# Substitutions in a nanobody designed against a CBS domain protein

The target is a CBS domain protein from Pseudonocardiaceae.

Target sequence: MSTRSPSPVETATAHLSRRRTVGQVMRPPATIEPEAHLAAAAYMIEHLHDPALVVVDDDTREPVAMITAAEITRAVAHGRSPEDTRVSQVVTAKPVTVRADAVAEDAARLMLSHGIRHLPVVEGRRLVGMVELADLCRMSFAP

Starting nanobody, numbered sequentially along its chain: QVQLVESGGGLVQPGRSLRLSCAASGYIISNYSVAWYRQAPGKQRELVASIYLLDYTDYADSVKGRFTISRDNGKNTVYLQMNSLKPEDTAVYYCNVGDSDYWGQGTQVTVSS

Backbone model:
Amino acid sequence: MSTRSPSPVETATAHLSRRRTVGQVMRPPATIEPEAHLAAAAYMIEHLHDPALVVVDDDTREPVAMITAAEITRAVAHGRSPEDTRVSQVVTAKPVTVRADAVAEDAARLMLSHGIRHLPVVEGRRLVGMVELADLCRMSFAP
Amino acid sequence: QVQLVESGGGLVQPGRSLRLSCAASGYIISNYSVAWYRQAPGKQRELVASIYLLDYTDYADSVKGRFTISRDNGKNTVYLQMNSLKPEDTAVYYCNVGDSDYWGQGTQVTVSS
């Protein structure tokens, strides 16, 4: 069977059908309120298998921080009681975010350049999802 | 490179006021929590005031009602307004951005008659 070069229309169509955006691969975000106790965050991360939680502003639903086991571990190491410490008291920086219409490979490059594994997904300022570096890397190896 | 400069310290009499500034270059300070610490000679560095990502504030009991932390995002600066100063407020004051390991030289505050 001979192979021929695809036409410009076939190439454009194949390109569009193979393009993957962050929105196509993202998961629903796990969220937590800034006033929640650190113990609640630890419970969600450990028992609900949520490796990272997005802290959201109650009014705008905008992502204002991320909290992971690393933040909780640091707080405990510095003498904070998880039952008496709130999420807002341990998170220190607004997260890097990505648009849902961004190319998934570009999101992976962004995570690598910042040394991060999780990226909140936004439309405008509103949180709509989350992507993990591992999920994006698994896509690169899929048949 | 990120740079952080504390300023506004000085020698004042008890009961007077000072305003400290924490000015940042190389990043947007409003994207971070900021805290003021102080260290008197022979003592450990202690937290004085914090402003968090949603502008919640928190203060050490020893300064509540006298000190106010605030932001000016237009100037990329965080302030510590220190009113009704007491001799025990004498220390070098440092700002810390994002709970980082970076510490500047600080600014000396001396309250003495």

All structures here were computed, and each reported effect rests on a model's assessment of the interface rather than on a measurement.

## 1. D99S

Consider D99S, in the binder's CDR3, where the aspartate packed against target T92. Relative to the starting baseline, predicted affinity was lowered. The variant had no reliable pose, so its contacts could not explain the loss. D99 was kept.

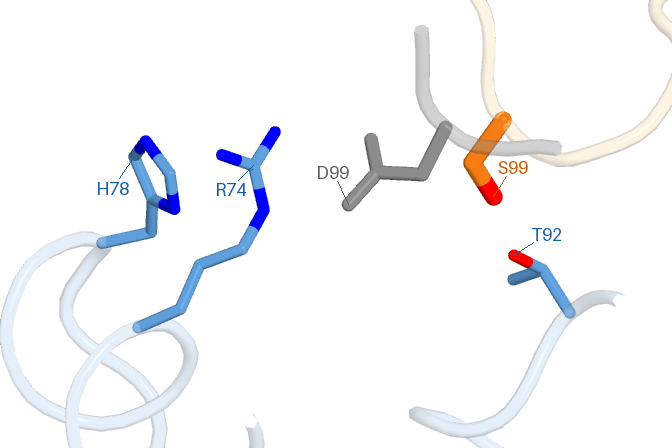
Binder substitution D99S near target R74, H78 and T92, with the old side chain in gray, the new one in orange and target residues in blue. In every panel, a dashed line is a polar contact in that particular model; the text follows the consensus of the predictions, so the two can differ.

## 2. Y32L and L53F

This trial paired Y32L in CDR1 with L53F in CDR2. Binder Y32 rested on target A93, and L53 lay along target V91, T92 and A93. With both applied, predicted binding was reduced, and the baseline stood.

The model could not place the variant with confidence. Losing a ring at 32 or adding one at 53 may have spoiled the fit, but the two effects could not be separated.

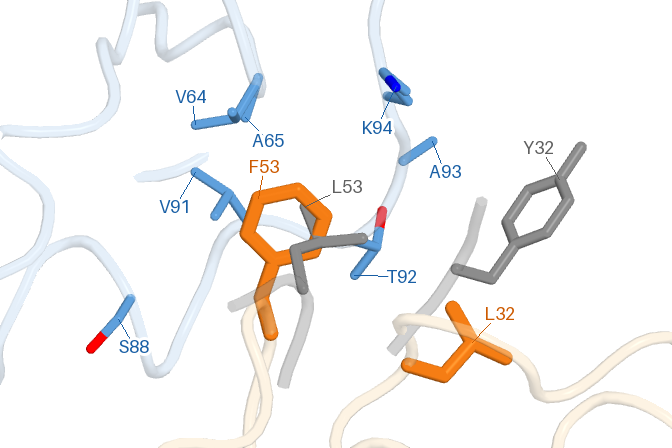
Binder substitutions Y32L and L53F beside target V91, T92, A93 and K94.

## 3. Y52D

The CDR2 tyrosine at 52 packed against target S88 and Q89. I'd call Y52D a loser for predicted binding on this baseline, and the tyrosine stayed. No dependable pose emerged. Perhaps the short aspartate gave up the ring's packing without finding a compensating partner in this sequence.

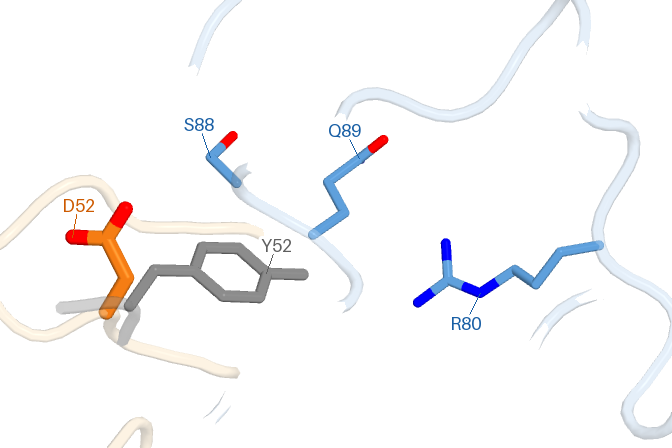
Binder substitution Y52D near target R80, S88 and Q89, with the variant laid onto the earlier design's pose.

## 4. Y56K

Binder Y56, also in CDR2, hydrogen-bonded to target E35 and packed on S88. Here's my read on Y56K: a gain in predicted affinity, which made it the new baseline.

The lysine formed a salt bridge with E35. Pairing a flexible, positive side chain with this loop glutamate was probably worth more than the tyrosine's neutral hydrogen bond and packing.

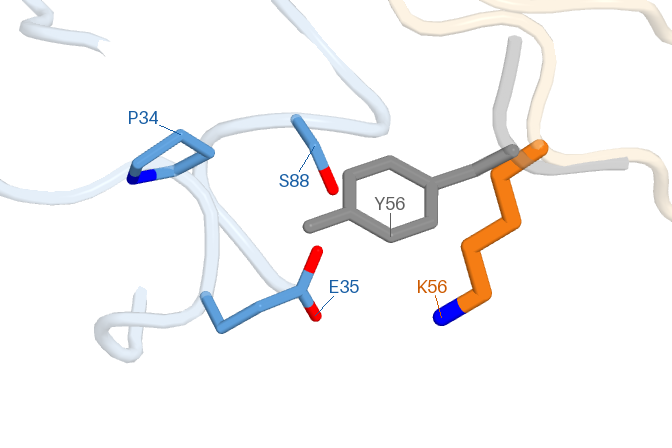
Binder substitution Y56K with target P34, E35 and S88.

## 5. N31D

In CDR1, binder N31 packed on target K94, and their backbones shared a hydrogen bond. Introducing N31D raised the binder's predicted affinity, and the substitution joined Y56K in the baseline.

The aspartate kept both contacts and added a salt bridge to K94. Asparagine and aspartate have nearly the same shape, so the gain likely came from adding a complementary charge without disturbing the fit.

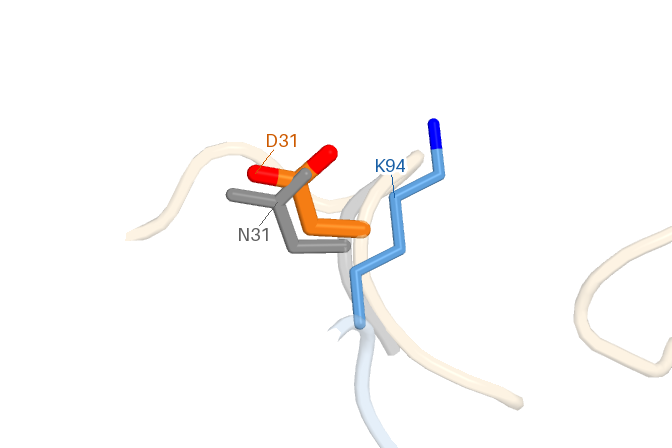
Binder substitution N31D beside target K94.

## 6. S33G

Binder S33, in CDR1, packed on target T92 and made a backbone-to-backbone hydrogen bond with it. Owing to S33G, the modelled complex weakened sharply, and the serine was retained.

The variant's placement was uncertain. Glycine can still make backbone hydrogen bonds, but it has no side chain to pack and allows more flexibility, either of which may have loosened this contact.

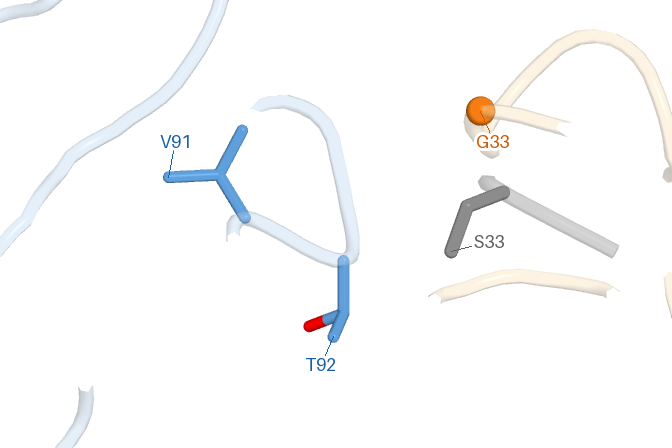
Binder substitution S33G near target V91 and T92.

## 7. K56Y and D99N

Consider K56Y together with D99N. In the baseline, binder K56 formed its salt bridge with target E35, while D99 packed on target T92 and held R74 through a salt bridge and a backbone hydrogen bond. Predicted affinity was greatly lowered, and neither substitution was kept.

The restored tyrosine packed on target P34 and E35, and N99 only grazed T92. Removing two salt bridges at once was a plausible cause. Trial 4 had already favored lysine over tyrosine at 56, but the asparagine's share of the loss remained unknown.

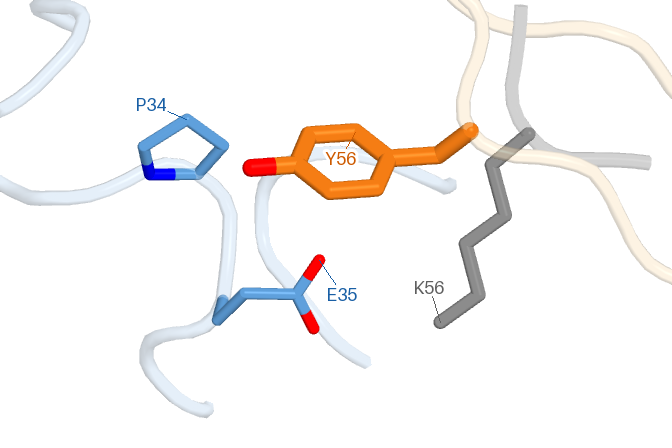
Binder substitution K56Y with target P34 and E35.

## 8. S30G

Binder S30, in CDR1, made only a glancing contact with target K94. With S30G applied, predicted binding was roughly maintained, and the baseline did not change. The glycine brushed K94 just as lightly, suggesting that this side chain contributed little to the interface.

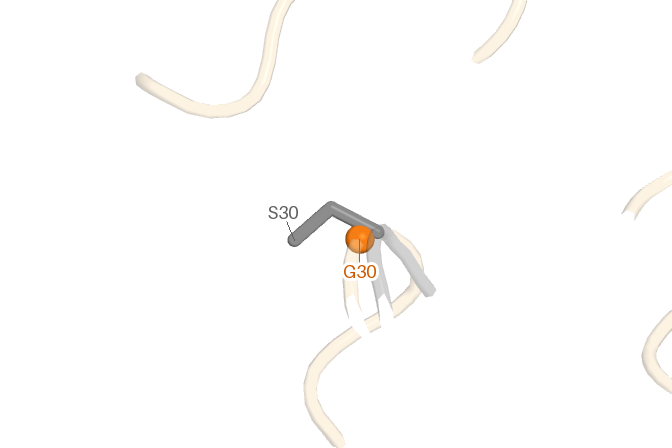
Binder substitution S30G, with no target residue close enough to be drawn.

## 9. L54R

The CDR2 leucine at 54 sat against target P34 and V64. I'd call L54R a heavy loser for predicted binding, so the leucine remained.

The model found no convincing pose. Proline and valine offer a nonpolar surface, which probably suited leucine better than a long, charged arginine that is costly to remove from water.

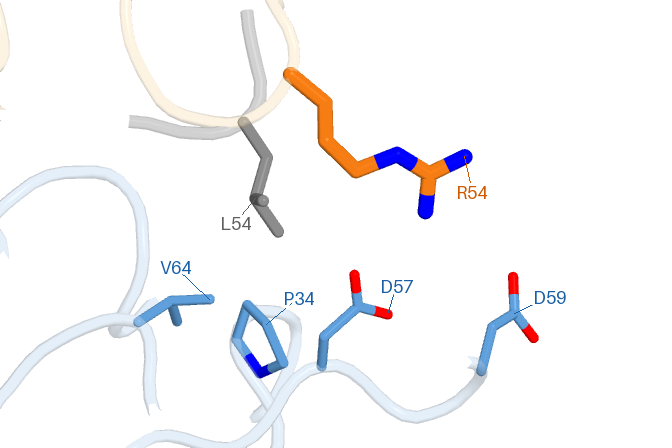
Binder substitution L54R near target P34, D57, D59 and V64, with the variant laid onto the earlier design's pose.

## 10. Y52D

Y52D was now made on a baseline carrying N31D and Y56K, with the tyrosine still packed on target S88 and Q89. My read on it here: a gain in predicted affinity. It became the new baseline.

D52 kept the packing on S88 and Q89, hydrogen-bonded to S88 and formed a salt bridge with target R86. The pose also shifted. Binder D31 moved its backbone hydrogen bond from target K94 to A93, and binder Y32 moved from A93 to T92. Binder S33 exchanged its backbone bond with T92 for a hydrogen bond to the backbone of target Q89.

The same substitution had lost in trial 3. The two intervening changes may have made this new arrangement accessible, a reminder that a substitution's effect depends on the surrounding sequence.

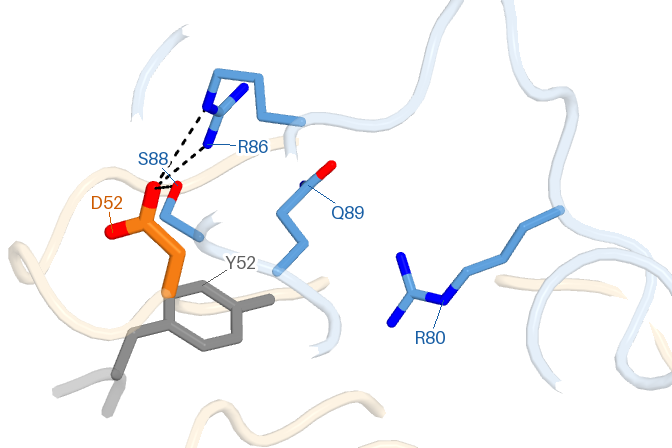
Binder substitution Y52D with target R80, R86, S88 and Q89.

## 11. S33A and L53Q

This trial combined S33A with L53Q. Binder S33 packed on target Q89 and hydrogen-bonded to its backbone. Binder L53 packed on target V91 and A93 and shared a backbone hydrogen bond with S88. Introducing the pair lowered predicted affinity steeply, leaving the baseline in place.

There was no trustworthy pose to inspect. Alanine lacks serine's hydroxyl, and glutamine would bring a polar amide to a nonpolar patch, so either could have been responsible.

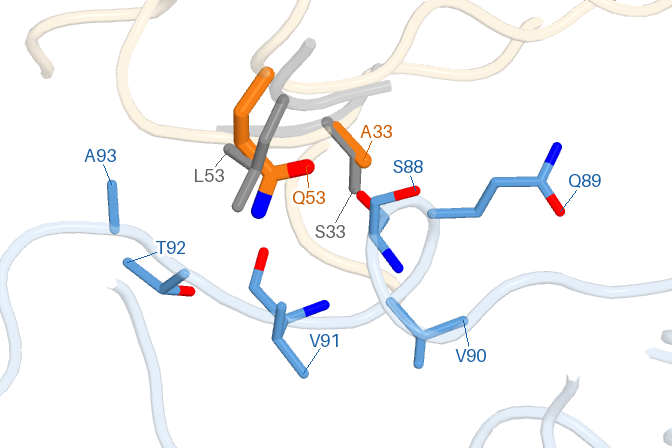
Binder substitutions S33A and L53Q along target S88 to A93, with the variant laid onto the earlier design's pose.

## 12. D52Q

Binder D52 had a salt bridge to target R86, a hydrogen bond to S88 and packing on S88 and Q89. Owing to D52Q, the modelled complex weakened, and the aspartate was kept.

The glutamine made only faint contact with S88 and Q89. The pose shifted, returning binder residues 31, 32 and 33 to their earlier target partners, K94, A93 and T92. Since neither tyrosine nor glutamine produced the newer arrangement, the short, charged aspartate probably helped anchor it.

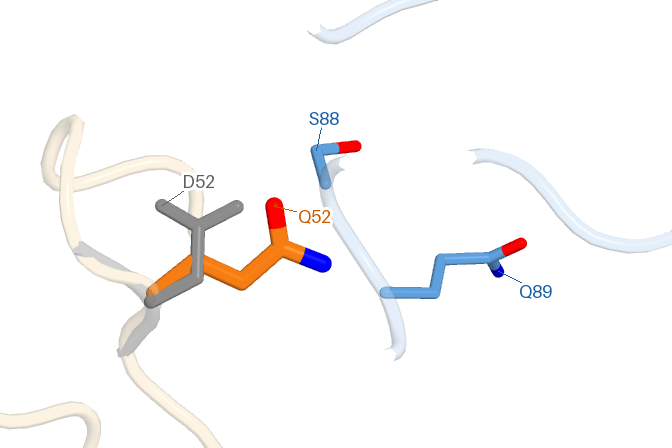
Binder substitution D52Q near target S88 and Q89, with the old binder laid onto the new pose.

## 13. K56F

Consider K56F. In the current baseline, binder K56 packed against target R86, bringing two positive charges close together. With phenylalanine there, predicted affinity fell a long way, and K56 stayed.

Removing a like-charge contact might have been expected to help, and with no secure pose, the contacts did not explain the result. Lysine had now been preferred to two aromatic residues, perhaps because this site favors a flexible, charged side chain.

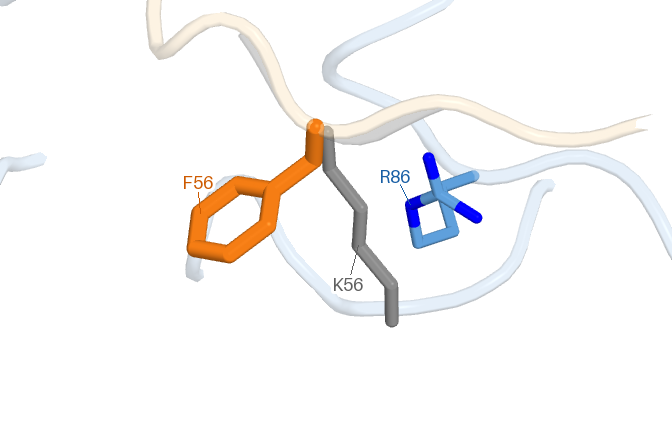
Binder substitution K56F beside target R86, with the variant laid onto the earlier design's pose.

## 14. S33V

Binder S33 packed on target Q89 and hydrogen-bonded to its backbone. With S33V applied, predicted binding was strongly reduced, and the baseline was unchanged.

The valine packed on target Q89 and V90 but lacked the hydrogen bond. Elsewhere, binder K56 lost its packing on target R86, and binder D99 lost a hydrogen bond to the backbone of target A75. Together with the glycine result, this suggested that the position needed both serine's small side chain and its hydroxyl.

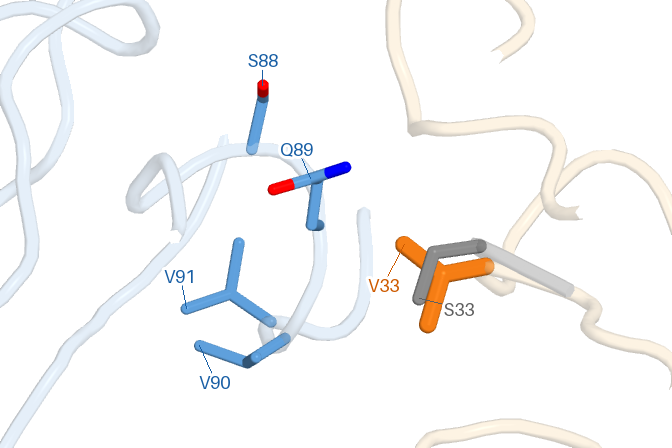
Binder substitution S33V with target S88, Q89, V90 and V91.

## 15. D31R

Binder D31 packed on target K94, formed a salt bridge with it and shared a backbone hydrogen bond with A93. I'd call D31R a major loser for predicted binding, and it was not carried forward.

The model could not settle on a pose. Arginine would replace attraction to K94 with repulsion, an inference consistent with the order seen here: negative was best, and both neutral and positive fared worse.

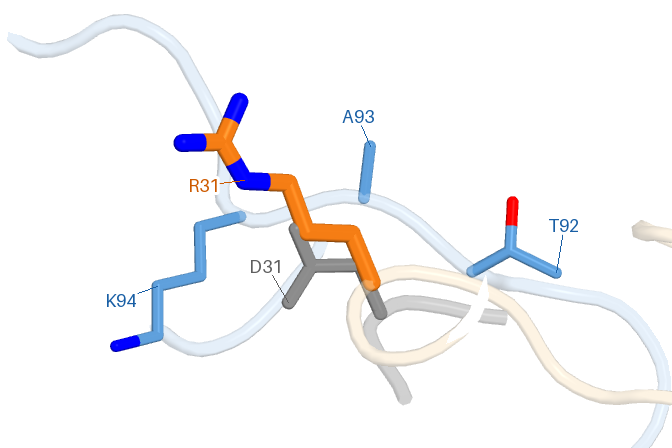
Binder substitution D31R near target T92, A93 and K94.

## 16. I28D and D99S

This trial paired I28D in CDR1 with D99S in CDR3. Binder I28 had no consistent target contact. D99 by now hydrogen-bonded to target H78 and the backbone of A75, packed on H78 and V90, and formed a salt bridge with R80. Here's my read on the pair: a gain in predicted affinity, with both substitutions entering the baseline.

D28 likewise had no lasting contact, and S99 kept only the packing on V90. Binder L53 gained packing on target T92, while binder D101 lost a hydrogen bond to target H78. These contacts did not explain the improvement. D99S alone had lost in trial 1, but on a different sequence and pose, so neither substitution could be given the credit.

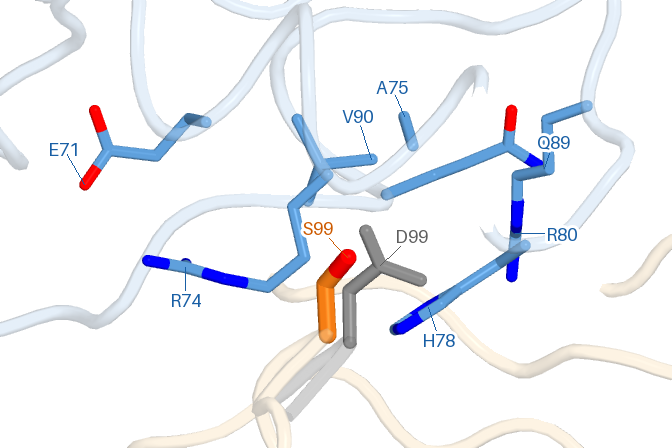
Binder substitution D99S near target R74, A75, H78, R80 and V90.

## The best design

The best design came from trial 16 and carried I28D, N31D, Y52D, Y56K and D99S. Its predicted binding was far better than the starting nanobody's, and its interface was modelled with confidence.

Final sequence: QVQLVESGGGLVQPGRSLRLSCAASGYDISDYSVAWYRQAPGKQRELVASIDLLDKTDYADSVKGRFTISRDNGKNTVYLQMNSLKPEDTAVYYCNVGSSDYWGQGTQVTVSS

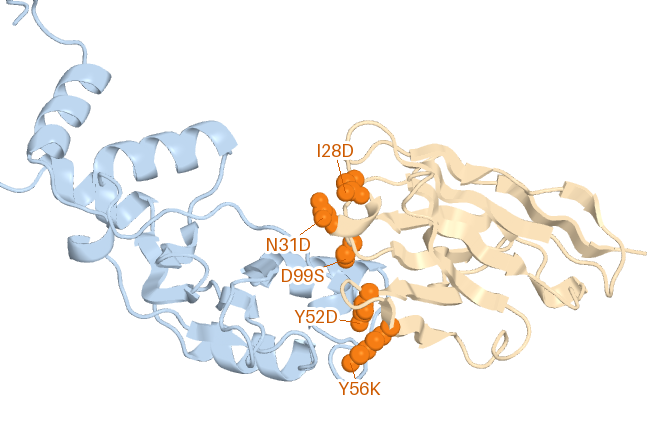
The whole final complex, with the target in pale blue, the binder in pale orange and side chains that differ from the start as orange spheres.

## What this target wants from a binder

The predictions favor aspartates facing the target's positive loop residues: binder D31 against K94, and D52 against R86, the latter helping only once D31 and K56 were present. Between these anchors, they favor a small hydroxyl at binder 33 for the backbone of target Q89, and leucine at 53 along target V91 to A93, although 53 was never varied alone. They also favor leucine at 54 beside target P34 and lysine at 56, even though that lysine's salt bridge to E35 did not persist.

Untested binder residues completed the modelled interface. D58 paired with target R86, D101 paired with R74, and framework residues Y37, L47 and W103 covered the region around target H78 and R80. Binder position 30 tolerated glycine, while the preferences at 28 and 99 remained unresolved.

The predictions argue against arginine at binder 31 or 54, glycine or valine at 33, glutamine at 52 and aromatic rings at 56.